Researcher: How can a small helical protein grip a surface where greasy side chains lie among charged ones? That is the problem posed by this site on the GTP pyrophosphokinase rsh.

The target sequence, possibly a single domain, is: MIGEAAAFAEKAHRGVFRKGTDIPYITHPLETAVIVSAFTDDEEMIAAALLHDVMEDAGVTKGELEEAFGARVACLVMDESEDKRKTWQERKGYTVRHLSTASRDIKILALGDKLSNMRSTARDYLVVGDAIWQRFNEKDKKKHAWYYWGIARALKELEEHVYYQEYIMLCRNVFGPDMCLSGEEFPHNYNS

The starting minibinder is: MKLKKKLIKFLKGLFLFVDFNPLNKEEREEEKKKLEDEIKRTFPDKEDQKYYLKLFEDIVKEIK

Structure prediction before any mutation:
């Protein structure tokens, strides 16, 4: 299962690179799977980590995943996918609310995904500082901080794991302390 | 080593190699050969070696 998922993800993401770099996008699914494997021996979970962006970014359907890897892998991958027709803020607000009540398995997958993103962001932030935000459609650092700290709150049940603690440390290093103490939504006047 | 642990070691090796940004072509070829040898050691079965070396090759083709 794991080897087939890696091959499928490589084919699905072929020719795609991480924003603002020459690094093949496949590095992100590979890292996510390695992180998730520290929490579980469940091969379906590790496969879902490898495949987690193929629906969102490569046009793979739930039916295709279900046929290749079974219903549970397809459902796990679909659960992480966003509705691209919605605004950035609507999608991220939904994700934070959804994760707050999600199963532990879904929270583990999300931590693998977001820790991989934060590792890449923190590394590049050391080199280019706040110029990094120009790589994204959403250019407001404070909105990114709101999102990533929102994820931290939603995943709090994982707080005893060193990978959750690494995620918190990276968020603090890049964004500073959490400024959204009570809200799940981005405040209209957050920039003030 | 259990098959799952071998697969995770393989995935980690791939991630580190692809994320590695070598300064020159010679350094990349040296690291590629080291990883190929490690894949052969990790998967002594010849069919597994063929499969995972092919996957490695397909990923390496994406590196600029």
């Amino acid at each position: 299962m794991i080897g087939e998922a890696a091959a499928f993800a490589e084919k699905a993401h072929r020719g795609v690179f991480r924003k603002g770099t020459d690094i093949p996008y496949i590095t992100h699914p590979l890292e996510t799977a390695v992180i998730v494997s520290a929490f579980t021996d469940d091969e379906e979970m590790i496969a879902a980590a490898l495949l987690h962006d193929v629906m969102e970014d490569a046009g793979v359907t739930k039916g295709e995943l279900e046929e290749a890897f079974g219903a549970r892998v397809a459902c796990l991958v679909m659960d992480e996918s966003e509705d691209k027709r919605k605004t950035w803020q609507e999608r991220k607000g939904y994700t934070v609310r959804h994760l707050s009540t999600a199963s532990r398995d879904i929270k583990i997958l999300a931590l693998g995904d977001k820790l991989s993103n934060m590792r890449s962001t923190a590394r590049d932030y050391l080199v280019v500082g706040d110029a990094i935000w120009q790589r994204f459609n959403e250019k407001d650092k404070k909105k990114h901080a709101w999102y990533y700290w929102g994820i931290a709150r939603a995943l709090k049940e994982l707080e005893e794991h060193v990978y959750y603690q690494e995620y918190i440390m990276l968020c603090r290093n890049v964004f500073g302390p959490d400024m959204c103490l009570s809200g799940e939504e981005f405040p209209h006047n957050y920039n003030s | 080593m259990k098959l799952k642990k071998k697969l995770i070691k393989f995935l980690k090796g791939l991630f580190l190699f692809v994320d590695f940004n070598p300064l020159n072509k010679e350094e990349r070829e040296e690291e590629k050969k080291k990883l190929e040898d490690e894949i052969k050691r990790t998967f002594p079965d010849k069919e597994d070696q063929k499969y995972y070396l092919k996957l490695f090759e397909d990923i390496v083709k994406e590196i600029k």

Modeller: Every structure and binding verdict here comes from computation, not experiment. The binder's first helix lies along target Ile2, Thr27, Leu30 and Ser37, and its third crosses target Gly3, Ala6, Ala7 and Glu10. Each round makes changes to the binder that is the running best.

Researcher: True or false: Leu14Lys/Asp58Ser/Glu62Leu/Lys64Gln would cost predicted binding.

Modeller: True, and heavily. No reliable pose emerges, so only the old contacts offer clues. Leu14 lay against target Leu30, an awkward partner for a charged lysine, and Lys64 formed a salt bridge with target Asp22. Removing two acids near target Glu10 evidently cannot rescue the combination.

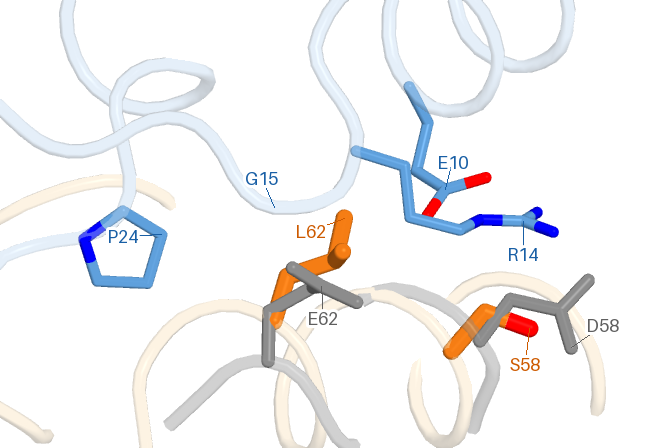
Glu62Leu and Asp58Ser laid onto the earlier pose near target Glu10, Arg14 and Pro24, with old side chains gray, new ones orange and target residues blue. Dashes in these pictures mark polar contacts in a single prediction; only those that persist from model to model count as bonds in the text.

Researcher: Is Leu7Ile/Leu14Tyr/Phe15Met/Leu55Tyr an upgrade?

Modeller: No, a large predicted downgrade, again without a trustworthy pose. The original residues covered target Ile2, Leu30 and the patch around Ala6. Two bulky tyrosines may fit poorly there, but no single change can be blamed.

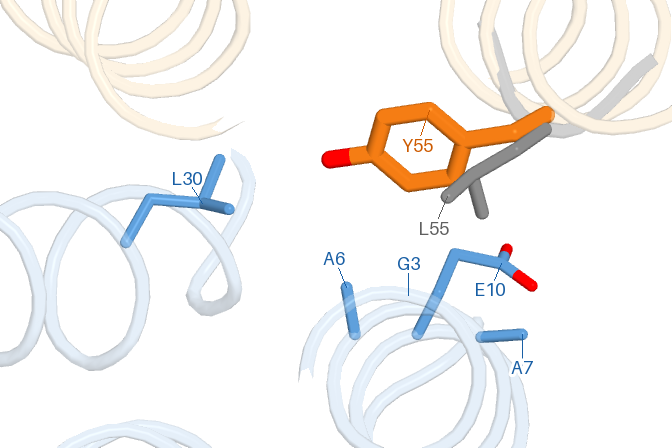
Leu55Tyr laid onto the earlier pose beside target Ala6, Ala7 and Glu10.

Researcher: Comment on whether Val18Ile/Leu55Phe favours binding.

Modeller: It disfavours predicted binding. Ile18 still meets target Pro24 and Thr27, and Phe55 still meets target Ala6, Ala7 and Glu10. The extra bulk finds no new partner, while binder Phe15 loses target Thr27, perhaps through crowding.

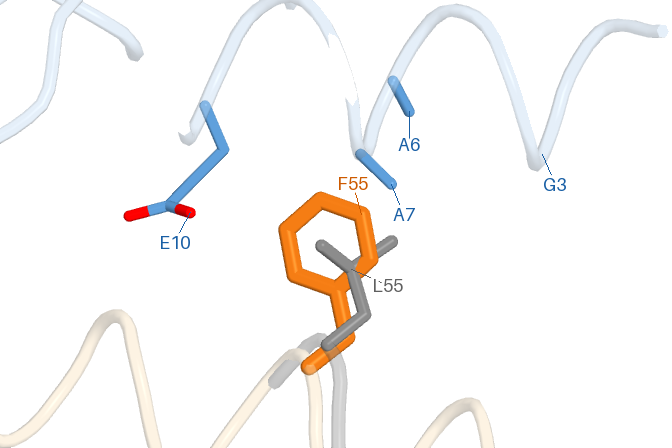
Leu55Phe with target Gly3, Ala6, Ala7 and Glu10.

Researcher: Would Lys4Arg/Phe15Asn cost the binder some binding?

Modeller: Yes, the predicted loss is large. Arg4 preserves the salt bridge to target Asp41, but Asn15 makes no lasting contact where phenylalanine spanned target Thr27, Leu30 and Glu31. Losing that broad nonpolar face is the likelier cause.

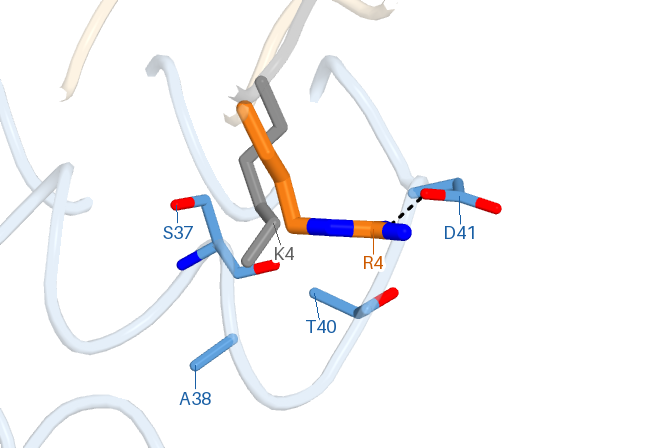
Lys4Arg near target Ser37 and Asp41, with the old binder laid onto the new pose.

Researcher: Is Leu7Gln/Leu11Met/Phe15Leu/Leu55Phe an upgrade?

Modeller: More of a sidegrade in the predictions, so the starting design stays. Gln7, Leu15 and Phe55 keep their predecessors' partners, while Met11 trades target Leu50 for Leu30. Small gains and losses elsewhere may cancel out.

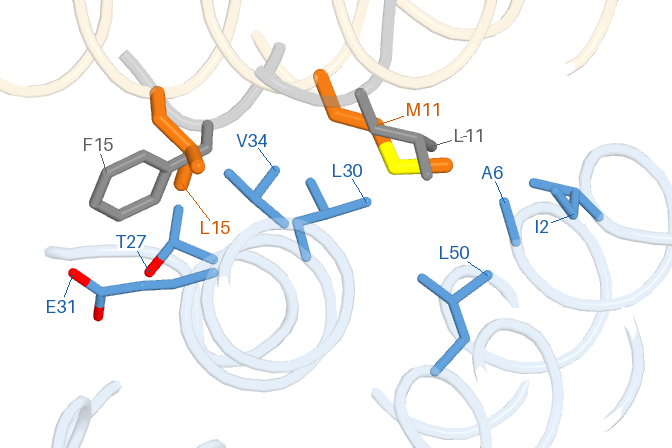
Leu11Met and Phe15Leu among target Ile2, Thr27, Leu30, Glu31 and Leu50.

Researcher: Does Lys4Arg/Phe15Ile/Asp58Asn favour or disfavour binding?

Modeller: It disfavours modelled binding. The binder shifts, and Arg4 leaves target Asp41 for Ser37, Ala38 and a hydrogen bond to Tyr163. Asn58 replaces repulsion from target Glu10 with a hydrogen bond, but Ile15 loses steady contact altogether. Its branched shape may reach less well than phenylalanine or leucine.

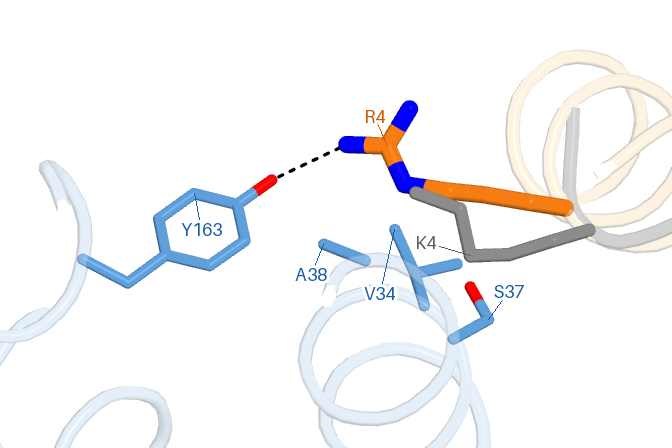
Lys4Arg near target Ser37, Ala38 and Tyr163, with the old binder laid onto the new pose.

Researcher: True or false: Ile8Gln/Asp19Val would weaken binding.

Modeller: True, predicted binding falls sharply. Gln8 hydrogen-bonds to target Ser37 but gives up target Ile46. Val19 touches target Thr27, yet cannot replace the aspartate's salt bridges to target Arg18 and Arg123. The new hydrogen bonds seem poor payment for the lost packing and charge pairing.

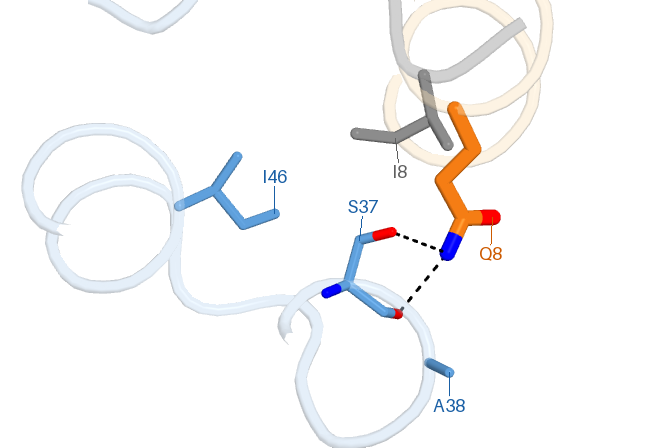
Ile8Gln beside target Ser37, Ala38 and Ile46.

Researcher: Is Tyr51Phe/Ile59Val/Glu62Gln/Ile63Leu an upgrade?

Modeller: Yes, a predicted upgrade, and it becomes the running best. Glu62 put a negative charge beside target Glu10. Neutral Gln62 hydrogen-bonds to that acid instead, while keeping its contacts with target Arg14, Pro24 and the Gly15 backbone. Phe51 and Leu63 settle onto target Gly3 and Pro24, which their predecessors only grazed, although Val59 loses target Ile26. Relieved repulsion is a plausible reason, but all four changes share the result.

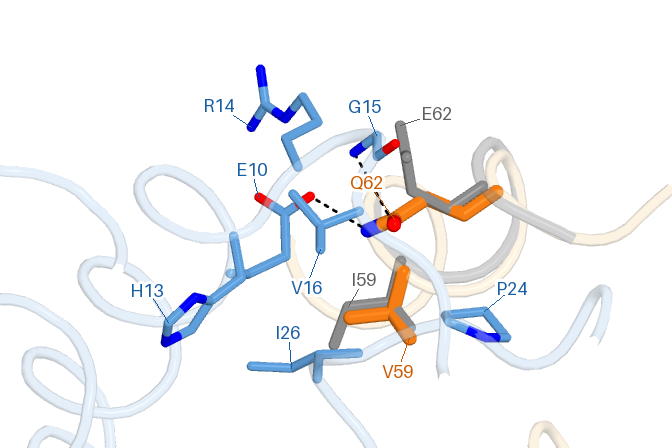
Glu62Gln and Ile59Val near target Glu10, Arg14, Gly15, Pro24 and Ile26.

Researcher: Comment on the effect of Leu11Val/Val18Glu.

Modeller: It strongly disfavours predicted binding, leaving no dependable pose. Leu11 reached target Leu50, which valine may be too short to do. Glu18 would put a charge where valine rested on target Thr27, and burying a charge is costly.

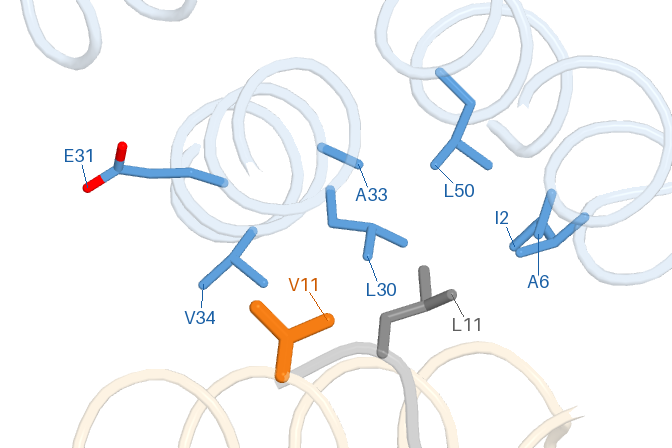
Leu11Val among target Ile2, Leu30, Ala33 and Leu50.

Researcher: Would Leu7Arg/Leu14Asn cost binding?

Modeller: Yes, a great deal in the model, which cannot place the binder with confidence. The leucines covered target Ile2 and Leu30, and these hydrophobic partners offer nothing to compensate a charge or an amide for leaving water.

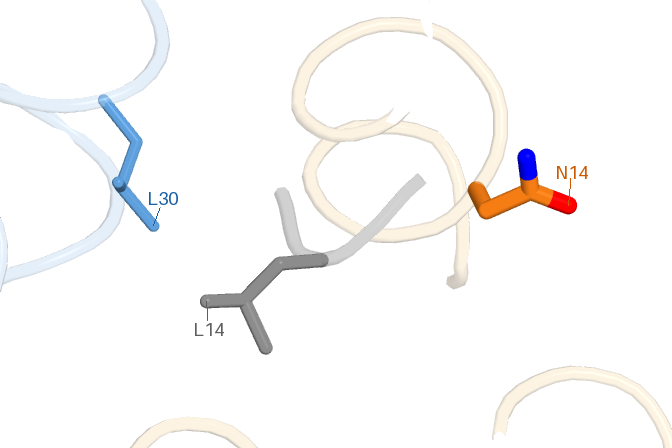
Leu14Asn laid onto the earlier pose beside target Leu30.

Researcher: Is Leu14Ile/Asp58Lys/Gln62Ser an upgrade?

Modeller: No, a steep predicted downgrade. Ile14 still touches target Leu30. Lysine might seem a good neighbour for target Glu10, but Asp58 also paired with target Arg14, and Lys58 turns that attraction into repulsion. The short Ser62 keeps only target Pro24, losing both hydrogen bonds.

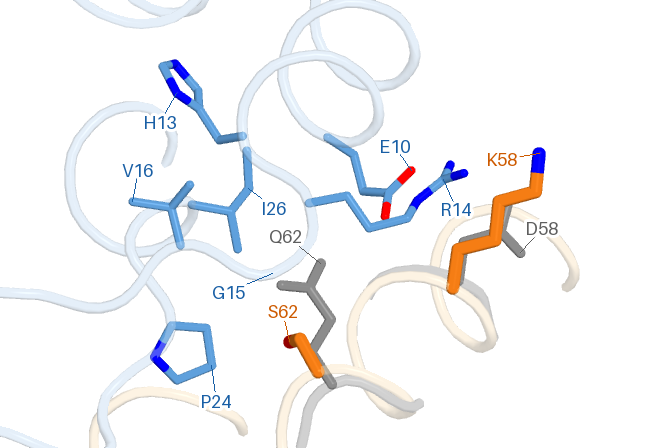
Gln62Ser and Asp58Lys near target Glu10, Arg14, Gly15 and Pro24.

Researcher: Does Phe51Leu/Leu55Tyr favour or disfavour binding?

Modeller: It greatly disfavours predicted binding. Tyr55 adds a hydrogen bond to the backbone of target Ala6, but Leu51 and binder Tyr52 both lose target Gly3. Glycine leaves the backbone exposed, a surface that a flat ring may cover better than leucine does.

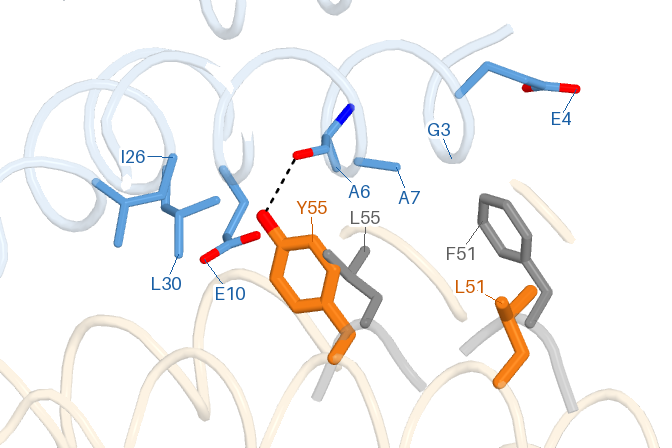
Leu55Tyr and Phe51Leu along target Gly3, Ala6, Ala7 and Glu10.

Researcher: True or false: Val59Ser/Gln62Tyr/Lys64Arg would cost binding.

Modeller: True, the computed loss is large. Arg64 retains the salt bridge with target Asp22, but Ser59 hardly reaches target Glu10. Tyr62 leans on target Arg14 and Gly15 without glutamine's two hydrogen bonds, which again suggests that they matter.

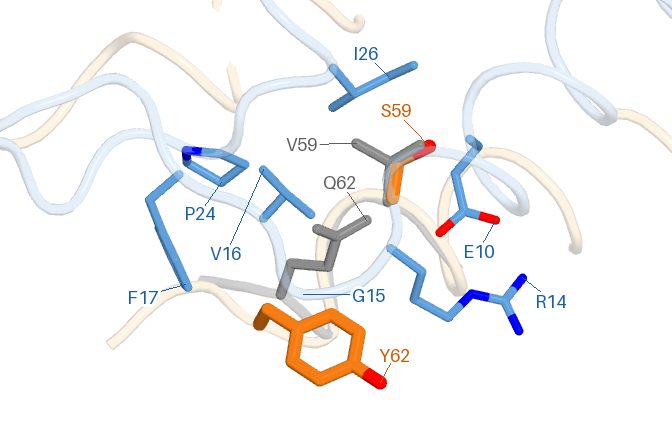
Gln62Tyr and Val59Ser near target Glu10, Arg14, Gly15 and Pro24.

Researcher: Is Leu11Met/Asp19Glu/Pro22Ala an upgrade?

Modeller: Yes, the predictions improve, and this is the new running best. Where Leu11 met only target Leu50, flexible Met11 also reaches target Ile2, Leu30 and Ala33. Glu19 keeps the salt bridge to target Arg123, though it approaches the like charge of target Glu31. Ala22, better suited to a helix than proline, gains target Ile23, as does binder Leu23. Broader packing probably helps, but Met11 also appeared in the earlier sidegrade, so its benefit may depend on its neighbours.

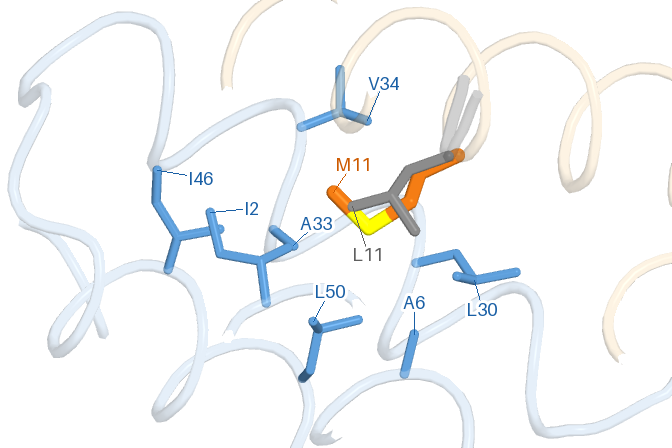
Leu11Met among target Ile2, Leu30, Ala33 and Leu50.

Researcher: Comment on whether Leu7Thr/Arg28Tyr favours binding.

Modeller: It favours predicted binding and is carried forward. Thr7 touches target Ile2 as leucine did, and loop position 28 has no steady contact before or after. Binder Lys4 gains target Ile2 and Glu43, and binder Lys25 gains target Asp22, but other contacts disappear. The contacts do not clearly explain this gain.

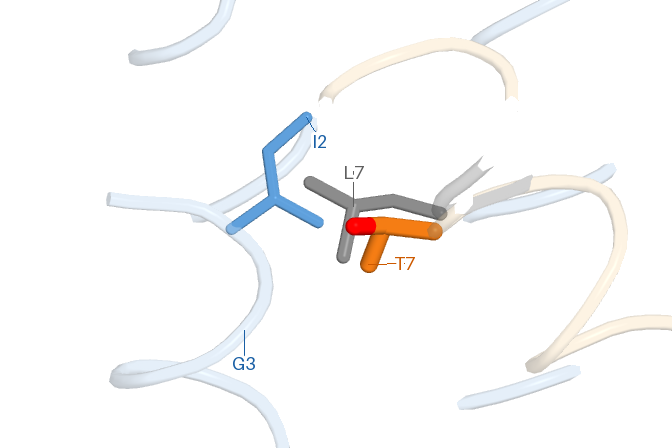
Leu7Thr beside target Ile2 and Gly3.

Researcher: Would Phe15Met/Val18Ile cost binding?

Modeller: Yes, predicted binding drops. Met15 holds target Leu30 and Glu31 but loses Thr27 and Val34, which the ring also covered. Ile18 again adds bulk without new partners, and binder Leu23 and Lys25 lose their packing on the target.

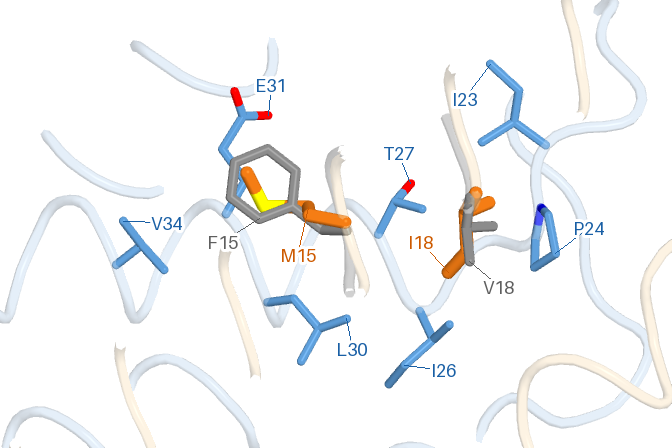
Phe15Met and Val18Ile near target Pro24, Thr27, Leu30, Glu31 and Val34.

Researcher: Is Leu14Phe/Phe51Leu an upgrade?

Modeller: No, a predicted downgrade. Phe14 reaches only target Leu30, just as leucine did. Leu51 keeps target Gly3 this time but exchanges target Ala7 for Glu4. Binder Lys4 and Thr7 lose target Ile2, and the salt bridge to target Asp41 passes from Lys4 to Lys5, suggesting that the first helix sits less well.

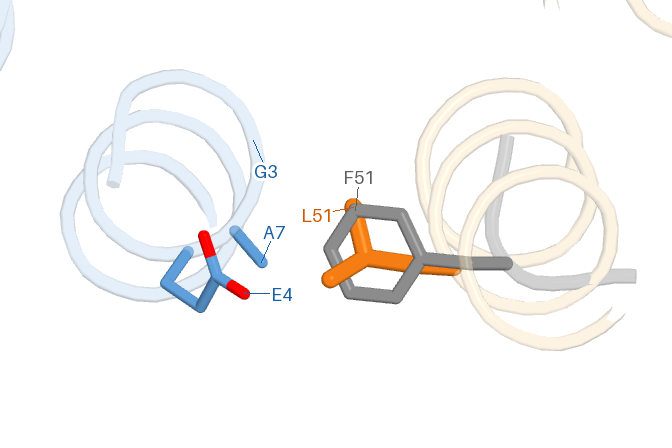
Phe51Leu beside target Gly3, Glu4 and Ala7.

Researcher: Does Lys12Phe/Leu14Lys/Leu23Glu favour or disfavour binding?

Modeller: It strongly disfavours modelled binding, and no convincing pose remains. Lys12 lay on target Val34, Leu14 on target Leu30, and Leu23 on target Ile23 and Arg123. Replacing both leucines with charged residues probably spoils that nonpolar packing.

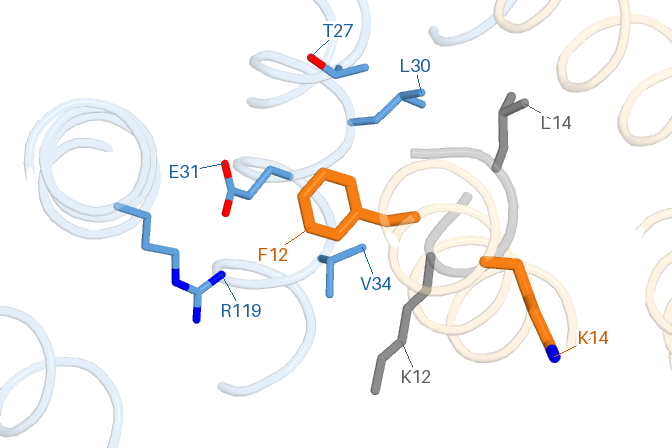
Lys12Phe and Leu14Lys near target Thr27, Leu30, Glu31 and Val34.

Researcher: Which design comes out best overall?

Modeller: The one carrying Tyr51Phe/Ile59Val/Glu62Gln/Ile63Leu, then Leu11Met/Asp19Glu/Pro22Ala, then Leu7Thr/Arg28Tyr. It is predicted to bind far better than the start, with a confidently modelled interface.

Its sequence is: MKLKKKTIKFMKGLFLFVEFNALNKEEYEEEKKKLEDEIKRTFPDKEDQKFYLKLFEDVVKQLK

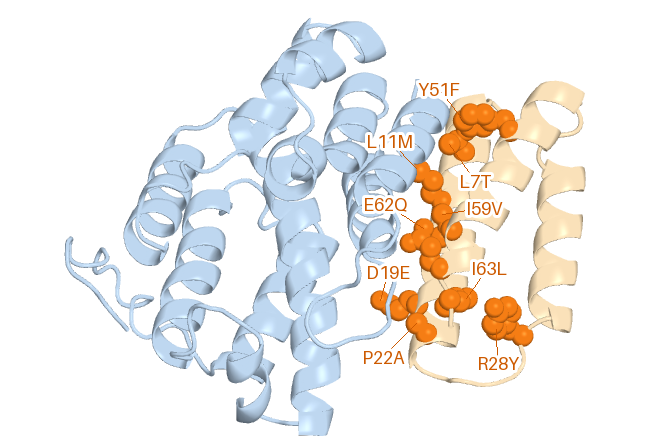
The final complex, with the target pale blue, the binder pale orange and side chains that differ from the start as orange spheres.

Researcher: What does this target want from a binder?

Modeller: The predictions favour a hydrophobic face around target Leu30, with binder Met11 reaching toward target Leu50, Leu14 alongside, and Phe15 spanning target Thr27 to Val34. Ile8 and a compact Val18 flank that face, while position 7 tolerates threonine. On the third helix, they favour Phe51 over target Gly3, Leu55 against the target's alanines, and Gln62, neutral and long enough to hydrogen-bond with both target Glu10 and the Gly15 backbone. At the rim, they favour matched charges: Lys4 with target Asp41, an acid at 19 with target Arg123, Asp58 with target Arg14, and a lysine near target Asp22.

Because changes always came in groups, each preference is an inference. Still, the predictions argue against polar or charged residues at binder positions 14, 15 and 18, a shortened side chain at 11, tyrosine at 55, lysine at 58, and trading established packing for an extra hydrogen bond.